Researcher: The target is an AraC family ligand binding domain-containing protein from Achromobacter, possibly just one domain of it: MTRSDDPASPLIAPGLAAAGGGPRLLAVRRQDKAVRQTALHRHARGQLFGAYQGLLTVQAGDRQWVAPAAHALWVPPDCPHGLRSHGPYAGYSVYLSAAACAGLPDAPCALQASALLLAAVERAAGWRDEAWDAARLRIVELIRDEIRTLPRAGDGLTLPRD

The starting design is a 93-residue minibinder: MSGEIKSIYFEALGYMVFLLPWDEEYYLIYIHTPDPRKQVLFAVRKSTVERMSAEEIAEHLRRVIKRRGFRFDSEEAEEEVVRRLGEGVVKLR

The two are predicted to dock like this:
Amino acid sequence: MTRSDDPASPLIAPGLAAAGGGPRLLAVRRQDKAVRQTALHRHARGQLFGAYQGLLTVQAGDRQWVAPAAHALWVPPDCPHGLRSHGPYAGYSVYLSAAACAGLPDAPCALQASALLLAAVERAAGWRDEAWDAARLRIVELIRDEIRTLPRAGDGLTLPRD
Amino acid sequence: MSGEIKSIYFEALGYMVFLLPWDEEYYLIYIHTPDPRKQVLFAVRKSTVERMSAEEIAEHLRRVIKRRGFRFDSEEAEEEVVRRLGEGVVKLR
């Protein structure tokens, strides 16, 4: 029996998320009804995460962001990060292998998640096995392209004075 | 207590409302709906509202929200949201 979990899809084993190798992309759905906090941690995979519903606050590196719905946070490999939800939350996490992070930003950043990105993430979160084929690789490349090119959502730490 | 989670969340007439004591200087307020075009995120300086009553805070927030271009679908929704935000800010002080 897994430990304190539960809810999460078992698609991502903790060791696979921590390892830089293995599948190029792992995606999971997240959902919580209460305020939750994920402690600061780091891993070899770069990570993209965000919410479909709810508000996250995110610490990554020495900076902090506010991520409303439709914003996503990119965190490069080995960058310390943690998050807190502030009410009901439904969202996602995508973990890219170290190789799949080539050419992607080397510092944490917030981006405006597109409908295309979110649809691709949902498709990847539905993969139930380790079989890789060209169609899955195209989804990975699409997600990588979106991370590279989507408009940035600004620095969550610098909010206007009004 | 570890984690000292003091944010306030509530729902009112289809609006999801988040109020956070962001840092020493600001509260953050986020109001949104399932329609991604109907949302607003803004900061309120704590010193501005420090001595206001809950009702005065609600009226201040009503003006800020309107200035940001956000419109509620009804006066009932606007009234309930700003009232509960005003009460929430007082609770966080």

Where do they meet?

Modeller: The site combines target strand residues, including Q53, T57, Q64, V66 and R84, with target loops bearing G54, L55, P68, A69, H86 to P88 and G156 to D162. The binder meets it mainly with a four-stranded sheet. However plausible they seem, all structures and binding effects here are predictions rather than measurements. Each candidate is built on and compared with the parent, the best design so far.

Researcher: Take the binder edits I5L, L20M and Y30W. Loop residue I5 rests on target R84, and L20, in strand 2, on target L55 and H86. Y30, in strand 3, contacts target L55 and P68 and hydrogen-bonds to the backbone of target A69.

Modeller: Computed binding goes down sharply, and no reliable complex emerges. Tryptophan lacks tyrosine's hydroxyl and may be too bulky here, but any of the three edits could be responsible.

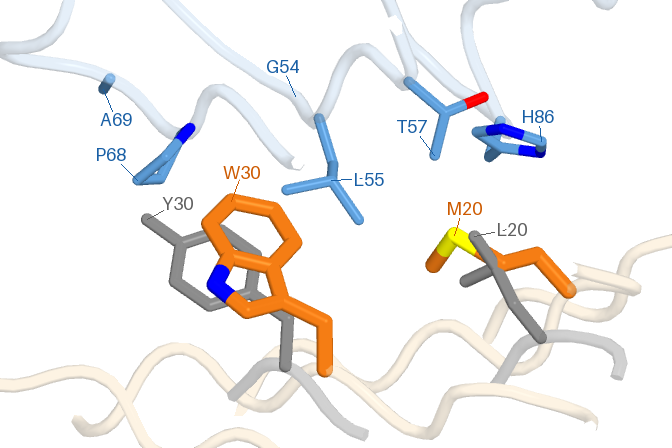
Y30W and L20M near target L55, P68, A69 and H86, with old side chains gray, new ones orange and target residues blue. Here and below, any dashes link polar atoms that lie close in one sampled model; a bond that most other predictions lack is treated as absent in the text.

Researcher: What about Y9H, A43V and R68H? Y9, in strand 1, lies against target G87 and P88. A43, in strand 4, grazes target L159, P160 and D162, and helical R68 grazes target P160.

Modeller: These are expected to reduce affinity. H9 keeps both partners, V43 meets target L159, and H68 hydrogen-bonds to the backbone of target R161. The contacts don't explain the decline.

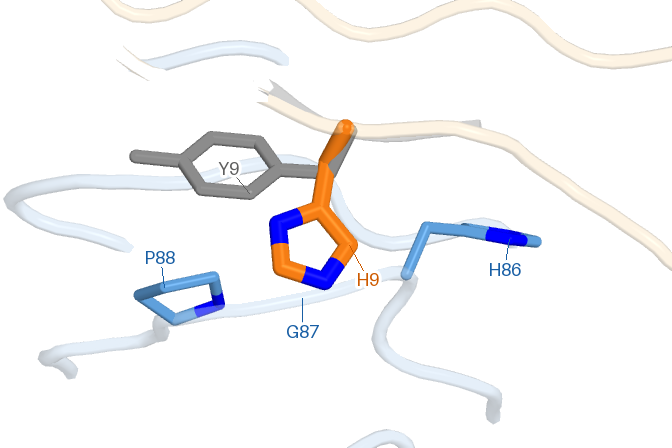
Y9H beside target H86, G87 and P88.

Researcher: Next are I5F, F18W and R45G. I5 touches target R84, F18 in strand 2 covers target G54, L55 and H86, and R45 in strand 4 has no lasting partner.

Modeller: Computed binding goes down. F5 adds target H86, and G45's backbone bonds to target D162. W18 hydrogen-bonds to the backbone of target H86 and G87 but leaves target L55, so the new bonds may not repay the lost hydrophobic packing.

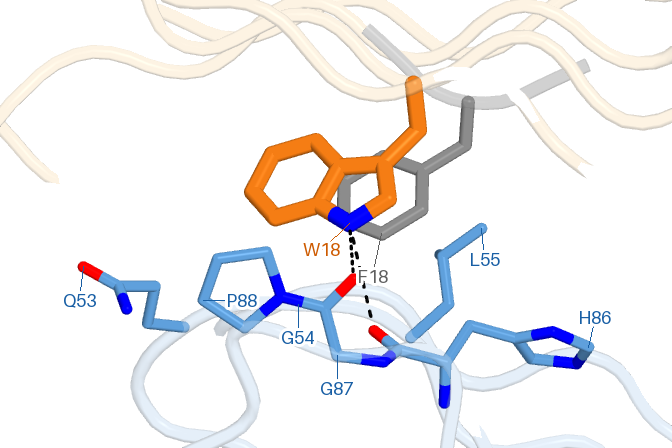
F18W among target G54, L55, H86, G87 and P88.

Researcher: And F18M with Y26R? F18 covers that same patch, while Y26, in strand 3, makes no steady contact.

Modeller: The pair is expected to reduce affinity. M18 keeps target L55 and H86 but loses target G54, and R26 only brushes target L157. A flexible chain may fit this surface less well than a flat ring.

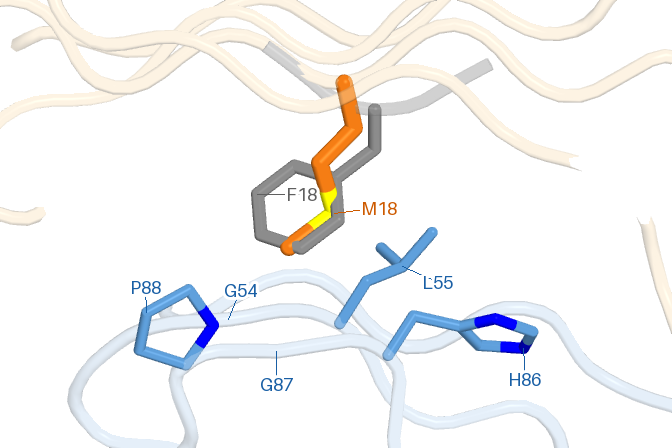
F18M near target G54, L55 and H86.

Researcher: Suppose we make Y9A and L41Y. Y9 lies on target G87 and P88, and L41, in strand 4, on target V66 and P68.

Modeller: Computed binding goes down steeply, and the binder shifts. A9 loses its partners, while Y41 trades target P68 for L157. Removing a ring in one place and adding one elsewhere probably unseats the sheet.

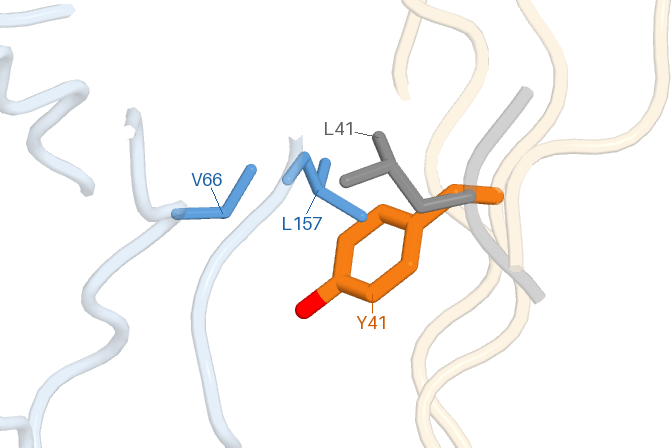
L41Y near target V66 and L157, with the parent overlaid on the candidate's pose.

Researcher: How do L13P and M16S fare? L13 is in a loop, without steady contact, and M16, in strand 2, skims target Q53, G54 and P88.

Modeller: They are expected to reduce affinity. Neither new residue holds the target. Serine may be too short, or proline may strain the loop.

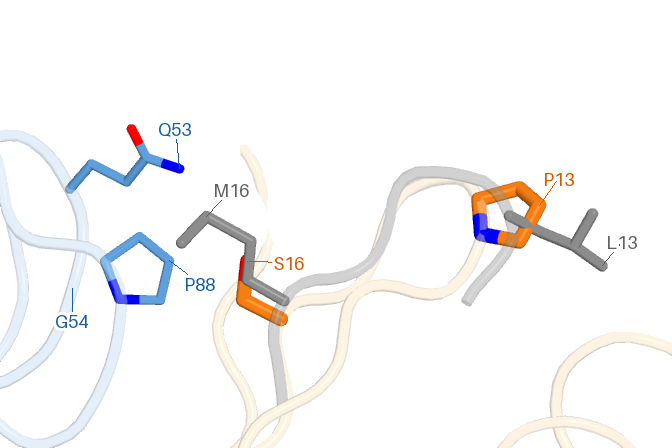
M16S and L13P, with target Q53, G54 and P88.

Researcher: Consider I5F, Y9S and F18Q. The old residues cover target R84, target G87 and P88, and target G54, L55 and H86, respectively.

Modeller: A large drop in computed binding follows, with a changed pose. S9 loses contact, and F5 and Q18 only graze the target. Binder D23 and E25 gain salt bridges to target R161, but these apparently cannot make up for two aromatic rings.

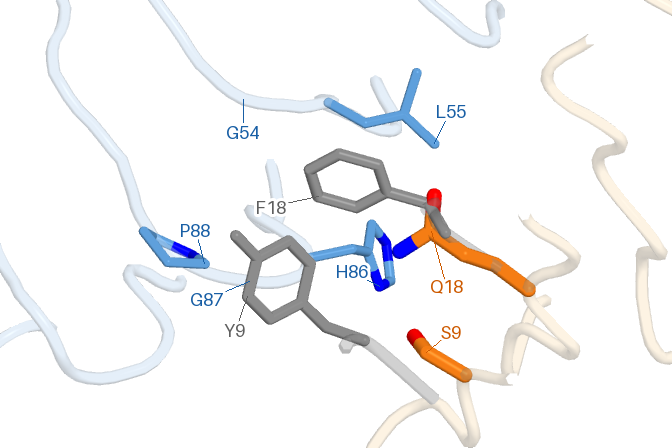
F18Q and Y9S near target L55, H86, G87 and P88.

Researcher: What of Y9L, M16E and Y30M? Y9 touches target G87 and P88, M16 skims target Q53, G54 and P88, and Y30 holds target L55, P68 and A69.

Modeller: They are expected to reduce affinity greatly, leaving no dependable placement. Both replacements for tyrosine are hydrophobic, so ring shape or hydrogen bonding may matter, though the new charge could also hurt.

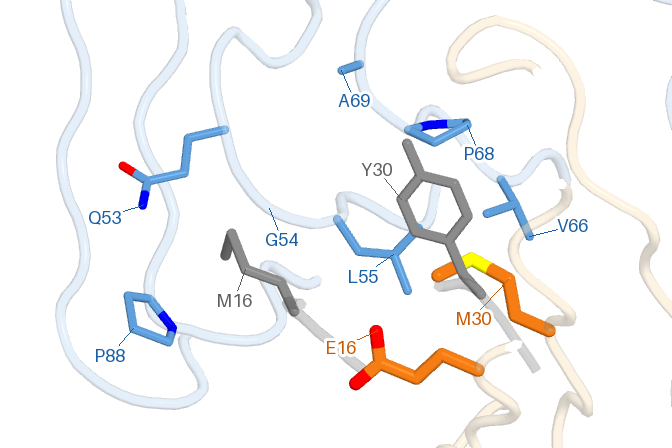
Y30M and M16E, with target Q53, G54, L55, P68 and A69.

Researcher: Now I5E and W22Y. I5 leans on target R84, and W22, in strand 2, on target T57, Q64 and V66.

Modeller: Computed binding goes up, making this the parent. Y22 keeps target V66 and exchanges the polar partners for target L157, perhaps a better hydrophobic fit. E5 only brushes target R84, though its opposite charge might help.

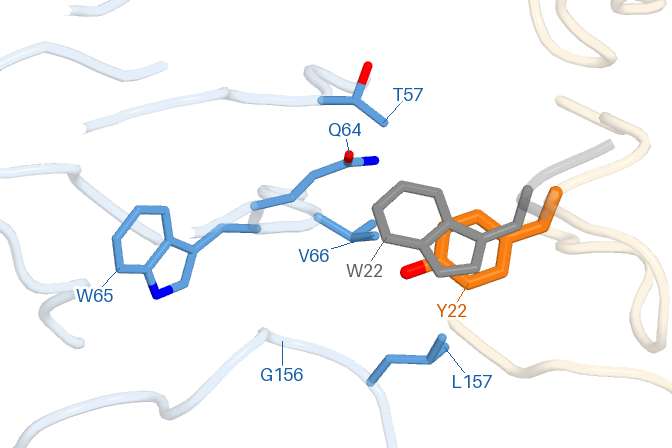
W22Y among target T57, Q64, V66 and L157.

Researcher: From there, take L20Q, Y22L and Y26R. L20 contacts target L55 and H86, Y22 target V66 and L157, and Y26 now target L159.

Modeller: Computed binding goes down heavily, with no trustworthy complex. All three edits reduce hydrophobic or aromatic surface facing the target, a plausible shared cause.

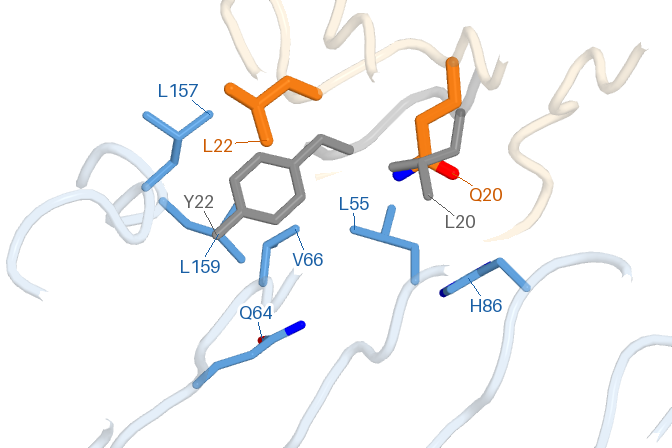
Y22L and L20Q near target L55, V66, H86 and L157.

Researcher: What happens with K6E, P34L and P36A? All three sit in loops without steady target contact.

Modeller: Together they are expected to enhance affinity, and they carry forward. L34's backbone hydrogen-bonds to target Q53, A36 grazes target Y52 and A69, and E6 stays free. Binder H32 gains a bond to target G54's backbone, and E4 reaches target R84. Replacing proline frees a backbone NH and may let the loop settle closer.

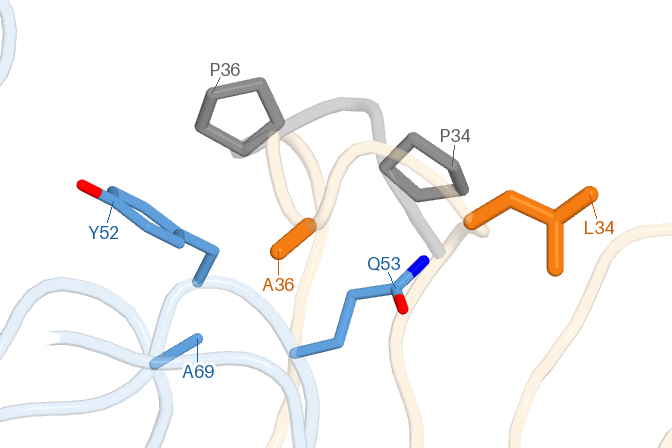
P34L and P36A near target Y52, Q53 and A69.

Researcher: Then M1N, G3R and L20W? M1 and G3 are loop residues with no partner, while L20 touches target L55 and H86.

Modeller: Computed binding goes down. N1 and R3 find no partner either. W20 keeps target H86 but swaps L55 for T57, and binder E4 leaves target R84. Tryptophan may be oversized here.

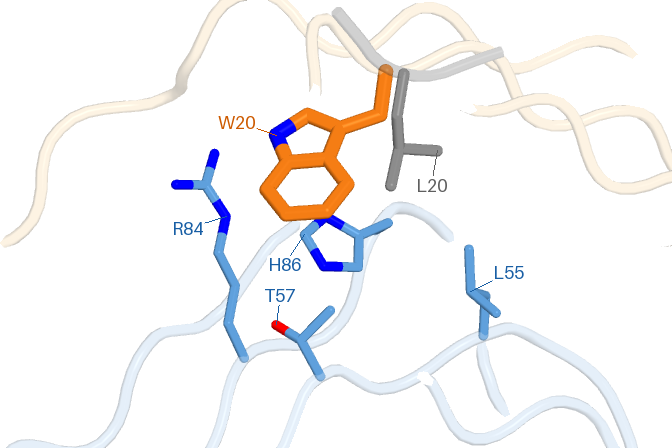
L20W among target L55, T57, R84 and H86.

Researcher: Take M16Q, H32T and V64I. M16 now rests on target Q53. H32, in strand 3, touches it too and bonds to target G54's backbone. Binder V64, in a helix, has no target partner.

Modeller: This candidate is expected to reduce affinity. Q16 hydrogen-bonds to target Q53, T32 and I64 hold nothing on the target, and binder L41 loses target P68. With contacts both gained and lost, the cause is unclear.

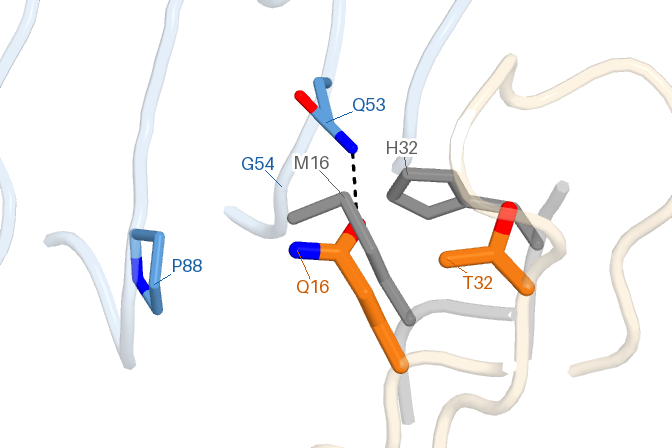
M16Q and H32T near target Q53, G54 and P88.

Researcher: How about Y30Q and R45Y? Y30 contacts target G54, L55 and P68 and bonds to A69. R45 now bonds to target P160's backbone and forms a salt bridge with target D162.

Modeller: Computed binding goes down a long way. Q30 keeps target L55 and P68 but loses G54 and the A69 bond, while Y45 merely rests against target D162. Losing polar anchors at two sites probably contributes.

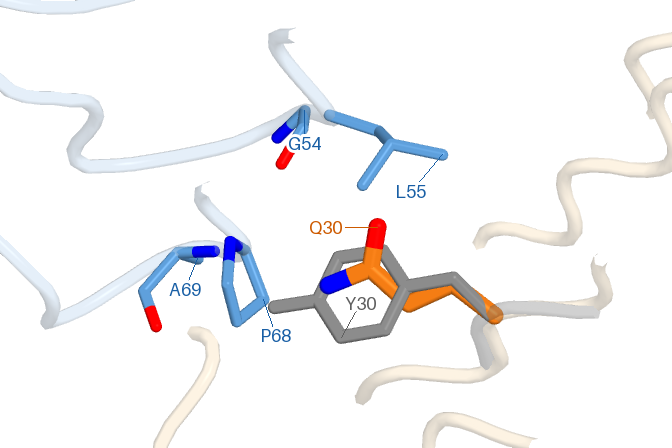
Y30Q beside target G54, L55, P68 and A69.

Researcher: And E4R with M16P? Loop residue E4 touches target R84, and M16 target Q53.

Modeller: They are expected to reduce affinity markedly. Both contacts vanish and the binder moves, pulling Y22 and L28 off target V66. Arginine may be repelled by target R84, and proline may disrupt strand 2.

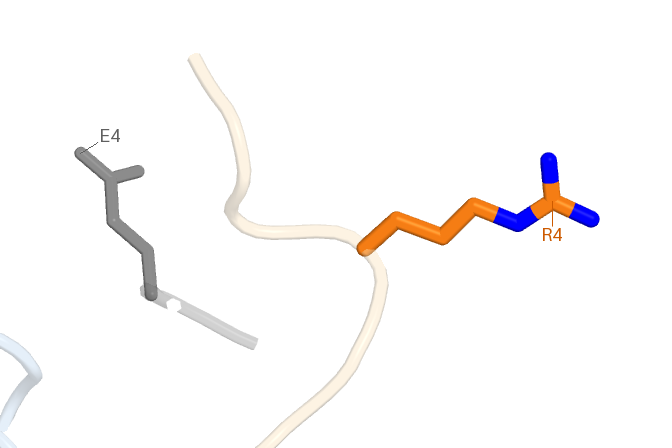
E4R, with the parent overlaid on the candidate's pose and no target residue near enough to draw.

Researcher: Consider E4L, F18L and L20R. E4 meets target R84, F18 target G54, H86 and G87, and L20 target L55 and H86.

Modeller: Computed binding goes down drastically, and no convincing arrangement is found. Losing a ring while placing a charge beside target L55 could spoil the central packing.

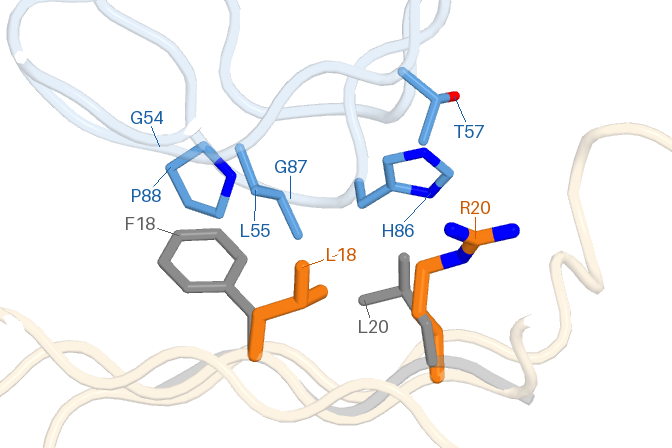
F18L and L20R overlaid on the parent's pose, near target G54, L55, H86 and G87.

Researcher: What about D23A, H32T and K66A? Binder D23, in a loop, and K66, in a helix, lack steady contacts. H32 holds target Q53 and G54.

Modeller: Computed binding goes up, and this becomes the parent. None of the new residues grips the target, but binder S7 regains a hydrogen bond to target H86, Y9 regains target G87, and F18 target L55. Other contacts lapse, so the reason is uncertain. H32T also appears in a weaker candidate, so its effect may depend on the accompanying edits.

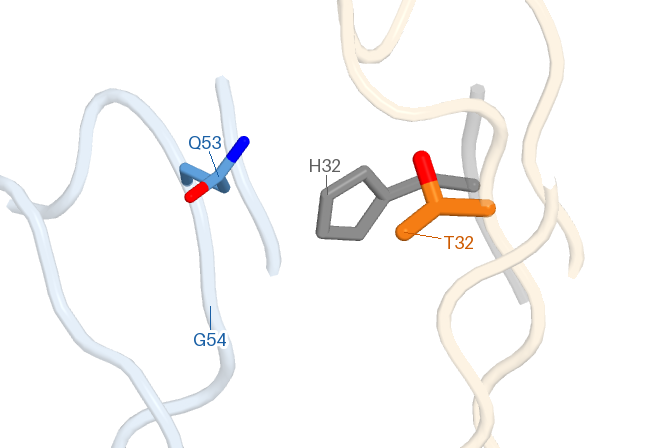
H32T near target Q53 and G54.

Researcher: Now F18M, A43T and R45E. F18 covers target G54, L55, H86 and G87, A43 touches target L157, and R45 target D162.

Modeller: These are expected to reduce affinity. M18 keeps those partners, T43 moves to target L159, which binder Y26 loses, and E45 makes no steady contact. Repulsion between E45 and target D162 is a possible cause.

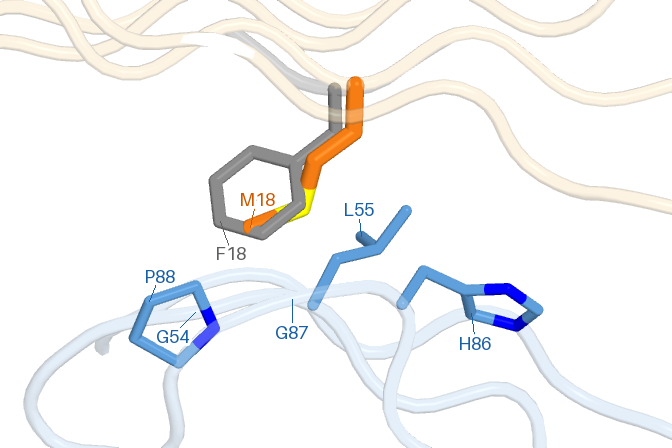
F18M among target G54, L55, H86 and G87.

Researcher: Which design is best overall?

Modeller: The one carrying I5E, K6E, W22Y, D23A, H32T, P34L, P36A and K66A: MSGEEESIYFEALGYMVFLLPYAEEYYLIYITTLDARKQVLFAVRKSTVERMSAEEIAEHLRRVIARRGFRFDSEEAEEEVVRRLGEGVVKLR

Its computed binding is far above the starting design's, and its interface is predicted with confidence.

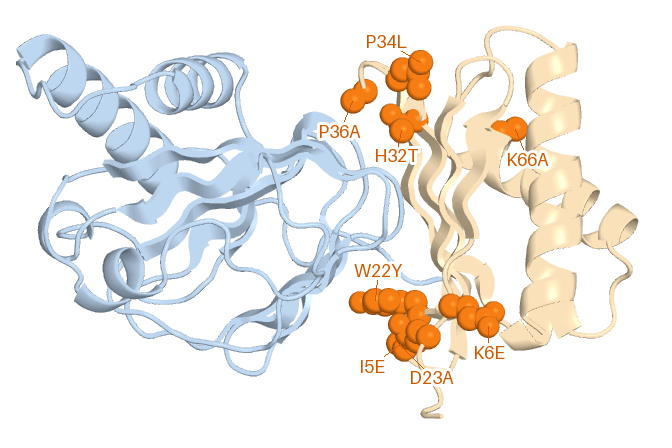
The final complex, with the target pale blue, the binder pale orange and side chains that differ from the start as orange spheres.

Researcher: So what does this target want from a binder?

Modeller: The predictions favor a sheet presenting aromatic and hydrophobic side chains. Binder Y9 covers target G87 and P88, F18 spans target G54, L55, H86 and G87, and a medium-sized L20 adjoins target H86. Y30 combines packing against target L55 and P68 with a bond to A69's backbone. Binder Y22, Y26, L28, L41 and A43 share the hydrophobic patch of target V66, L157 and L159.

Around the edge, they favor hydrogen bonds from binder S7 to target H86, Q39 to target A69 and L34's backbone to target Q53, with M16 beside target Q53 and R45 near acidic target D162.

They disfavor losing the rings at binder positions 9, 18 and 30, tryptophan at 18, 20 or 30, polar residues at 20, proline in strand 2, and like charges near target R84 or D162. Since the edits come in groups, each preference remains an inference.